The target was a site-specific integrase from Bacillota, possibly a single domain of it.

Target sequence: MRTRIYRVQLFIDYLDDYGITSLSSLTAQHLSEYTRTIAGYHKKSISAILTTLRSFLRFLYLNGYHEKDNR

Starting minibinder sequence: NELYALAGAAFHAMDTGSPEAMARVAELAERSGLSEMSRSVKEMMGLRVSSILDKPINEPENSEDDDDEEQRREVEQTARDLDELDRELRQ

Predicted structure:
């Protein structure tokens, strides 16, 4: 629970250093570069970090777009 | 940076599933720019990144040397897949 939030916070820290504070500015390149920066982590940590990022981004995609009415 | 609050709200909503928690996620996501994301970011988040990040990077736990090299190869392949996606979507 809190560990997953911490992993996403590390990614957000990375984005903040890159000057990205809004989802409208986020690109696949940011994810690619972040993935390379964590390559030095322990193998289980890398897997857990990427799995957590997938869950976060997929959840936002599925639930953020539902806010708009389909009408 | 509102992204920190958004992350906390997202995981809280994943855990509880309450309508109020879901509404808070939607509110924070909109304030964080989700509704104004570029097409490349939308496709990135929705389908392509989830598929790319779903790849296993973890290998047998007790291997020492072989795991390091294979781990680097898997991580680089993941990064290359994201680079390719970014290049496709920047057009």
């Amino acid at each position: 629970m809190r560990t997953r939030i911490y992993r996403v916070q590390l990614f957000i820290d990375y984005l903040d250093d890159y000057g990205i504070t809004s989802l409208s500015s986020l690109t696949a390149q940011h994810l690619s570069e972040y993935t390379r920066t964590i390559a030095g982590y322990h193998k289980k940590s890398i897997s857990a970090i990427l799995t957590t990022l997938r869950s976060f981004l997929r959840f936002l995609y599925l639930n953020g777009y539902h806010e708009k009415d389909n009408r | 940076n509102e992204l920190y609050a958004l992350a906390g709200a997202a995981f809280h909503a994943m855990d509880t599933g309450s309508p109020e928690a879901m509404a808070r996620v939607a509110e924070l996501a909109e304030r964080s720019g989700l509704s104004e994301m570029s097409r490349s970011v939308k496709e990135m988040m929705g389908l392509r990144v989830s598929s790319i990040l779903d790849k296993p990077i973890n290998e047998p736990e007790n291997s020492e040397d072989d795991d390091d090299e294979e781990q680097r190869r898997e991580v680089e392949q993941t990064a290359r897949d994201l680079d390719e996606l970014d290049r496709e979507l920047r057009q």

Every structure and binding outcome described here was computed, not measured.

## A29Y+V49F+E61Q

The A29Y+V49F+E61Q mutant was predicted to bind much more weakly than the starting design, which remained the baseline. In the binder, Ala29 had grazed target Leu23, Val49 had rested on target Leu31, and Glu61 had lacked a steady partner. The new aromatic rings may have been too bulky, but the mutant could not be placed reliably enough to tell.

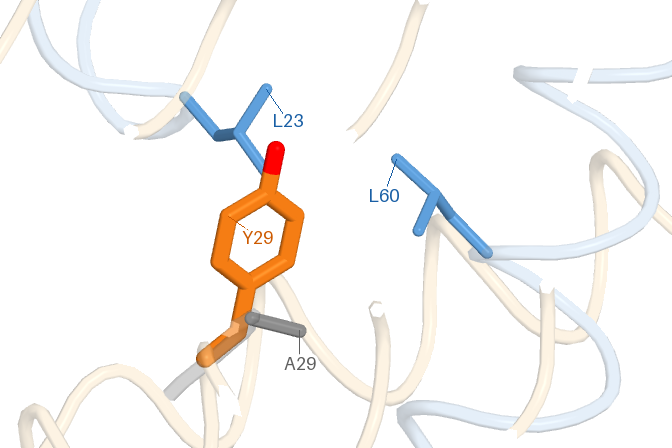
A29Y, laid onto the earlier pose near target Leu23 and Leu60, with the old side chain gray, the new one orange and target residues blue. Here and below, any dashes link polar atoms that lie close in one sampled model; only those that persist from model to model count as bonds in the text.

## F11W+R80I

F11W+R80I also weakened predicted binding and was dropped. Binder Phe11, in helix 1, had nestled among target Arg4, Ile5, Val8, Thr52 and Phe56, while binder Arg80 only brushed target Arg36. Tryptophan might overfill that site, though without a trustworthy pose this remained a guess.

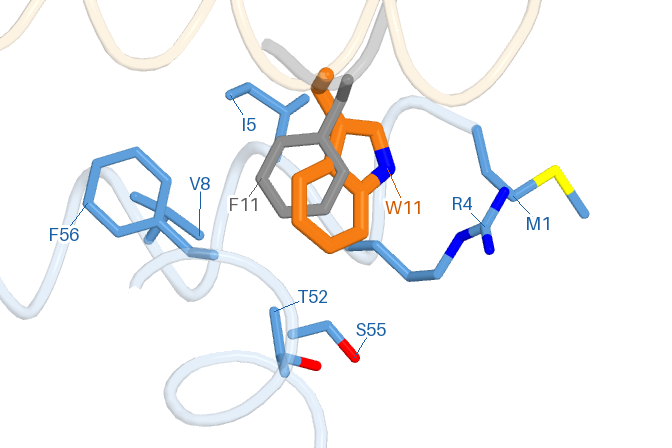
F11W among target residues including Arg4, Val8 and Phe56.

## P60A+Q71N

With P60A+Q71N, predicted binding became much tighter, and this mutant became the baseline. Binder position 60 skimmed target Lys43 before and after. Binder Asn71 kept touching Lys43 but lost the glutamine's contact with target Ile46 and its hydrogen bonds to the target backbone. These contacts did not explain the gain. Proline lacks the backbone NH that a helix uses for hydrogen bonding, so removing it perhaps steadied helix 3.

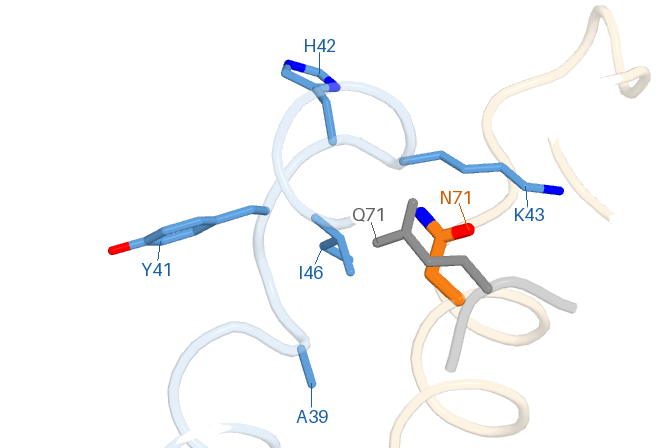
Q71N beside target Tyr41, Lys43 and Ile46.

## P56L+N58D+D68P

The P56L+N58D+D68P mutant was predicted to bind more tightly still and was carried forward. None of the three original binder residues had touched the target steadily. Leu56 now lay against target Ile46 and Leu50, while binder Asp58 and Pro68 stayed clear. The leucine was the likeliest contributor, covering a hydrophobic patch and removing another proline from helix 3.

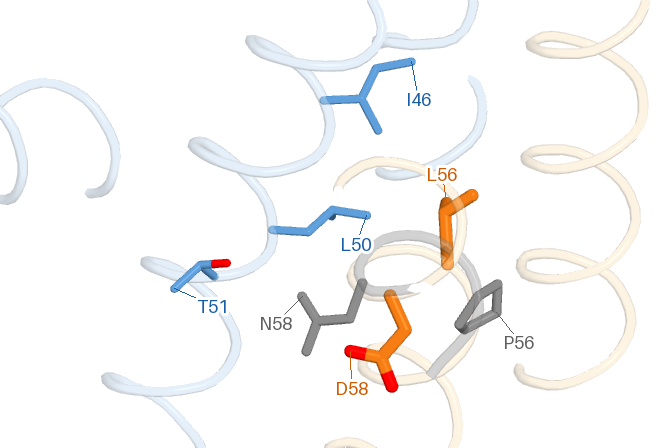
P56L and N58D with target Ile46, Leu50 and Thr51.

## S50P+L85H

Predicted binding was much weaker after S50P+L85H, so the baseline stood. Binder Pro50 still met target Arg54, as serine had, but may have distorted helix 3. In helix 4, the more polar His85 lost the leucine's contact with target Ala28. Either replacement could have been costly.

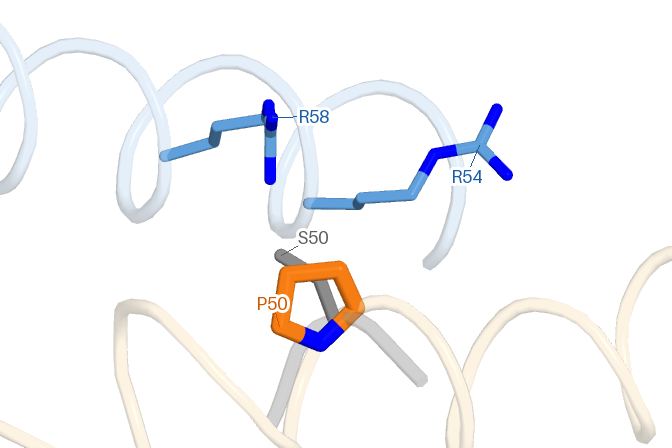
S50P near target Arg54 and Arg58.

## L34F+I57Y

L34F+I57Y was predicted to bind more weakly and was not kept. The binder's loop residue 34, already touching target Leu23 and Tyr61, also reached Leu60 and Tyr65 as phenylalanine. However, binder Ile57 had fitted against target Leu50, Thr51 and Arg54, whereas Tyr57 merely grazed Ser47. Losing that compact hydrophobic fit probably outweighed any gain in the loop.

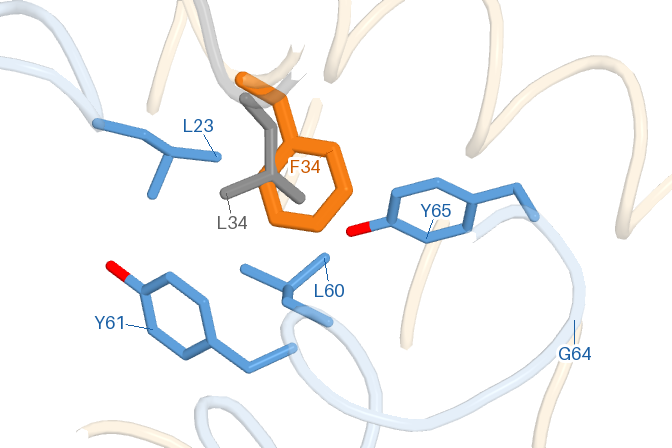
L34F among target Leu23, Leu60, Tyr61 and Tyr65.

## A13K+K42I+R90L

The A13K+K42I+R90L mutant was predicted to bind far more weakly and was discarded. Binder residue 13 still touched target Phe59, residue 42 still touched target Tyr61 and Tyr65, and residue 90 remained free. A charged lysine beside Phe59 may have disturbed the hydrophobic surface, since binder Met22 lost its contact there, but the cause was unclear.

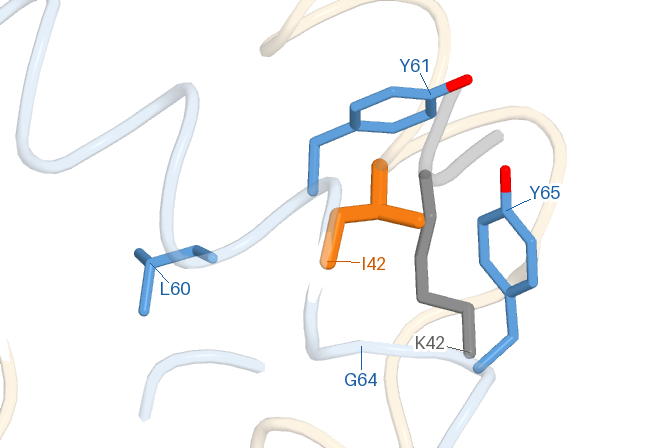
K42I beside target Tyr61 and Tyr65.

## L6Y+M22F+A60G+N71S

Together, L6Y+M22F+A60G+N71S gave weaker predicted binding, leaving the baseline unchanged. Binder Tyr6 added target Phe56 and Phe59 to the leucine's partners, Leu23 and Leu60, and binder Phe22 stayed on Phe59. The smaller Gly60 and Ser71 both loosened the binder's hold on target Lys43. Glycine also favors helices less than alanine, which may have helped offset the added aromatic contact.

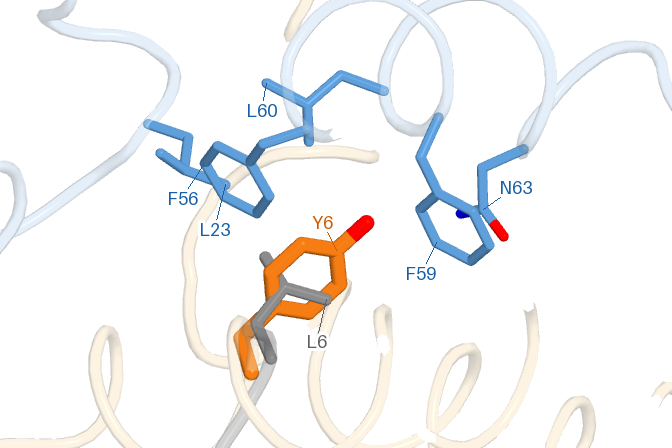
L6Y among target Leu23, Phe56, Phe59 and Leu60.

## N71L+D83E

N71L+D83E made little difference to predicted binding and was not adopted. Binder Leu71 kept target Lys43 and added Ile46. Binder Glu83 preserved the aspartate's salt bridge to target Arg36, losing both a hydrogen bond to target Ser32 and an unfavorable approach to target Glu33. Gains and losses may have cancelled.

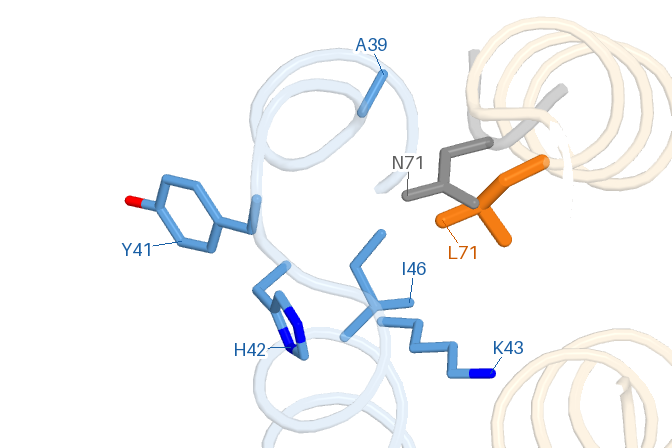
N71L near target Lys43 and Ile46.

## A7P+K42R+E43R+L85F

A7P+K42R+E43R+L85F was predicted to bind more tightly and became the baseline. Binder Pro7 added target Ile5 and Ile12 to the alanine's contacts with Val8 and Phe56. Its nonpolar ring plausibly filled this hydrophobic site well enough to offset any helix strain. Elsewhere in the binder, Arg42 kept target Tyr61 but lost Tyr65, residue 43 still skimmed target Leu62, and Phe85 stayed on target Ala28. No replacement could be credited alone.

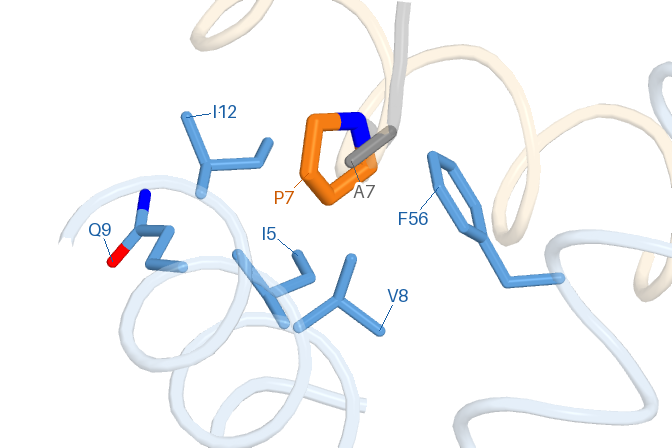
A7P among target Ile5, Val8, Ile12 and Phe56.

## V49R+A60M+E61K

Much weaker binding was predicted for V49R+A60M+E61K, which was set aside. Binder Met60 added target Ile46 to its contacts with Lys43 and Ser47. However, binder Arg49 lost the valine's contact with target Leu31, and binder Lys61 lost the glutamate's hydrogen bond to Ser47. The added positive charge probably suited this lysine- and arginine-rich surface poorly.

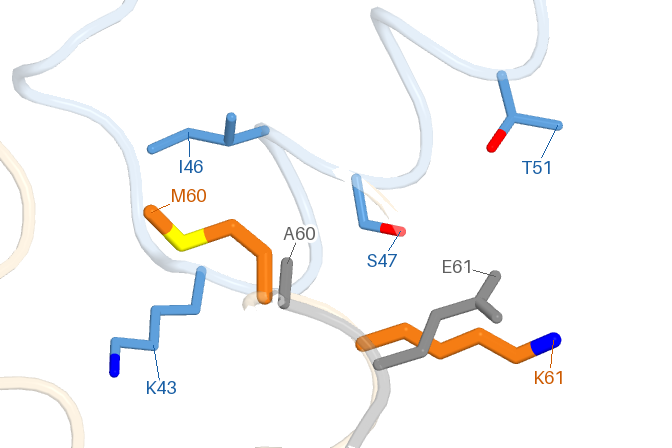
A60M and E61K near target Lys43, Ile46 and Ser47.

## I57S+V75W+L82Q+D86L

The I57S+V75W+L82Q+D86L mutant was also predicted to bind much more weakly, and the baseline held. Binder Ser57 exchanged the isoleucine's packing for a hydrogen bond to target Thr51. In binder helix 4, Trp75 left target Thr35 and reached Ile46 and Leu50, Gln82 lost target Leu31 and Ser32, and Leu86 lost target Gln29. Making two hydrophobic anchors polar likely cost more than the tryptophan could repay.

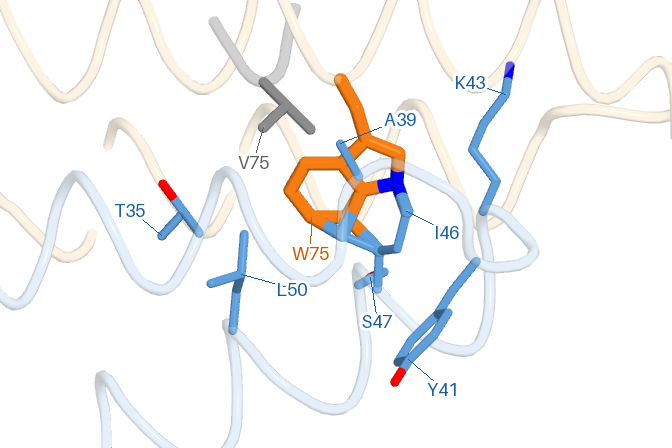
V75W near target Thr35, Ala39, Ile46 and Leu50.

## G46D+L47E+D66T+V75I

For G46D+L47E+D66T+V75I, the prediction was weaker binding, so it was not retained. Binder Asp46 gained a salt bridge to target Arg58, and binder Ile75 added target Ile46. Against that, binder Glu47 lost the leucine's contact with target Leu62, and Thr66 lost the aspartate's hydrogen bonds to target His42 and the Lys43 backbone. Those losses apparently mattered more.

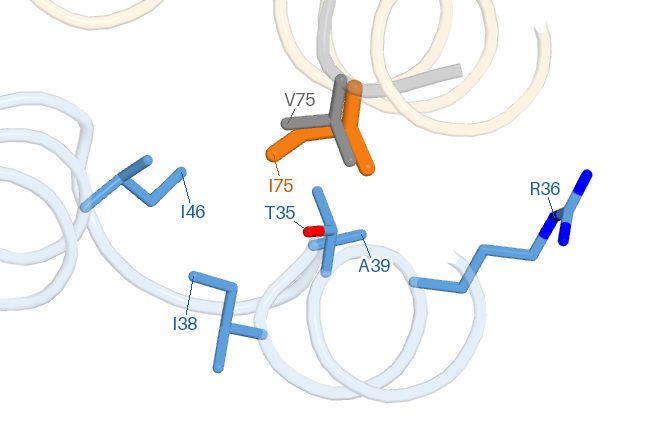
V75I beside target Thr35, Ala39 and Ile46.

## G46A+S50A

Predicted binding stayed about the same with G46A+S50A, and the baseline was kept. Binder Ala46 rested on target Arg58 and Leu62, which glycine had only brushed, while binder Ala50 met target Arg54 as serine had. The serine's hydroxyl therefore seemed dispensable.

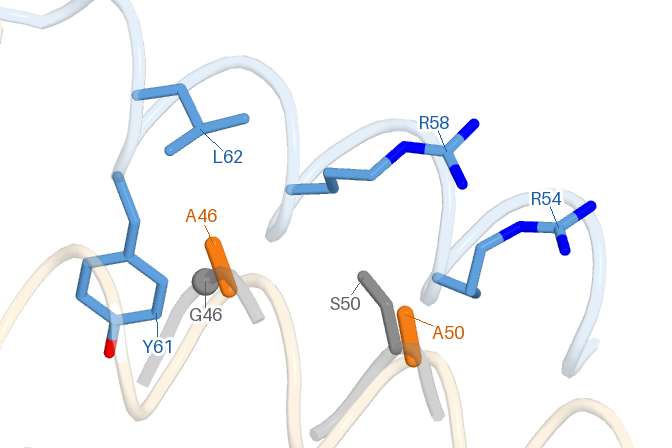
G46A and S50A with target Arg54, Arg58, Tyr61 and Leu62.

## L6E+A26S+E36K+D66E

L6E+A26S+E36K+D66E was predicted to bind far more weakly and was dropped. The pose shifted, and binder Glu6 lost the leucine's contacts with target Leu23, Phe56 and Leu60. Binder Lys36 lost the glutamate's hydrogen bond to target Ser24, binder Glu66 stayed against target His42 and Lys43, and binder position 26 still had no partner. The charge at position 6 was the likeliest problem, since burying a carboxylate among nonpolar groups is costly.

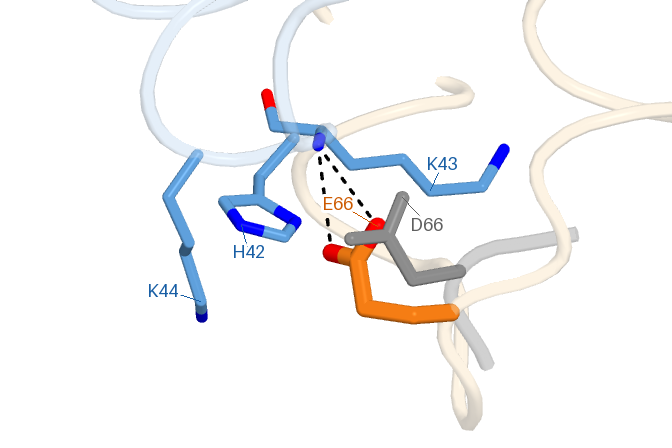
D66E beside target His42, Lys43 and Lys44.

## S32I+D65Q

With S32I+D65Q, predicted binding was much weaker, and the baseline stayed. Binder Ile32 still touched target Leu23 but lost the serine's backbone-to-backbone hydrogen bond with it. Binder residue 65 grazed target Lys43 before and after. The branched isoleucine may have crowded a close approach, as binder Leu6 also lost Leu23. An earlier improved mutant had lacked that hydrogen bond too, so its loss alone was an unlikely explanation.

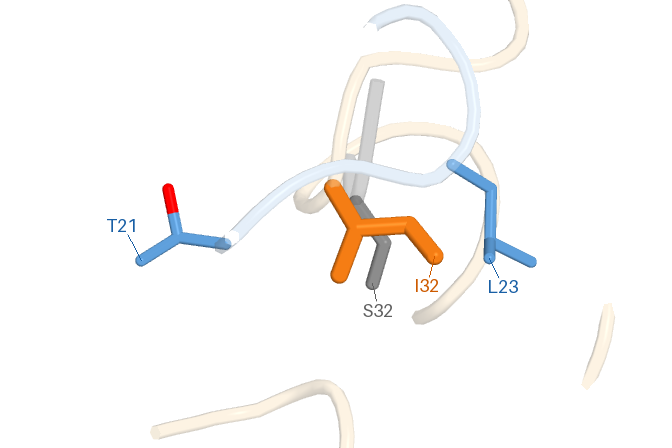
S32I near target Thr21 and Leu23.

## The final design

The best design carried A7P+K42R+E43R+P56L+N58D+P60A+D68P+Q71N+L85F and was predicted to bind much more tightly than the starting one.

Final sequence: NELYALPGAAFHAMDTGSPEAMARVAELAERSGLSEMSRSVRRMMGLRVSSILDKLIDEAENSEDDDPEENRREVEQTARDLDEFDRELRQ

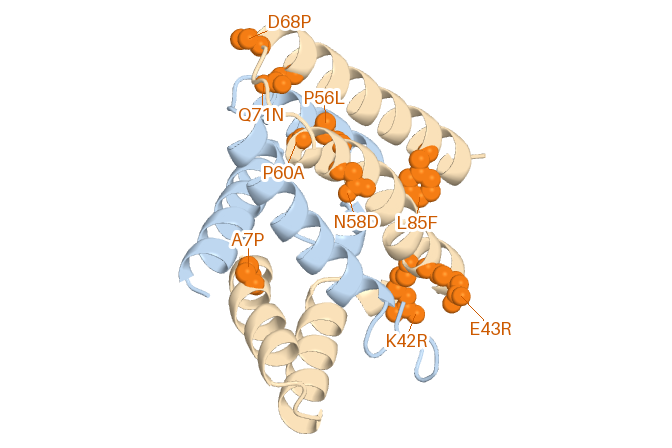
The final complex, with the target pale blue, the binder pale orange and the replaced side chains as orange spheres.

Because replacements came in groups, preferences at single positions remained inferences. The predictions favored hydrophobic side chains on two target surfaces. Binder Leu6, Pro7 and Phe11 covered the patch around target Val8, Ile12, Leu23 and Phe56. Binder Val49, Leu56, Ile57 and Leu82 covered target Leu31, Ile46 and Leu50. Around these, the favored design kept a small residue at binder position 32, hydrogen bonds from binder Glu36, Glu61 and Asp66, and acidic partners for target Arg4, Arg36, Lys43 and Arg54.

The predictions argued against prolines within helix 3, polar or charged replacements at hydrophobic anchors, and larger aromatic rings at binder positions 11, 49 and 57. Extra contacts were not enough when a mutant gave up an existing close fit elsewhere.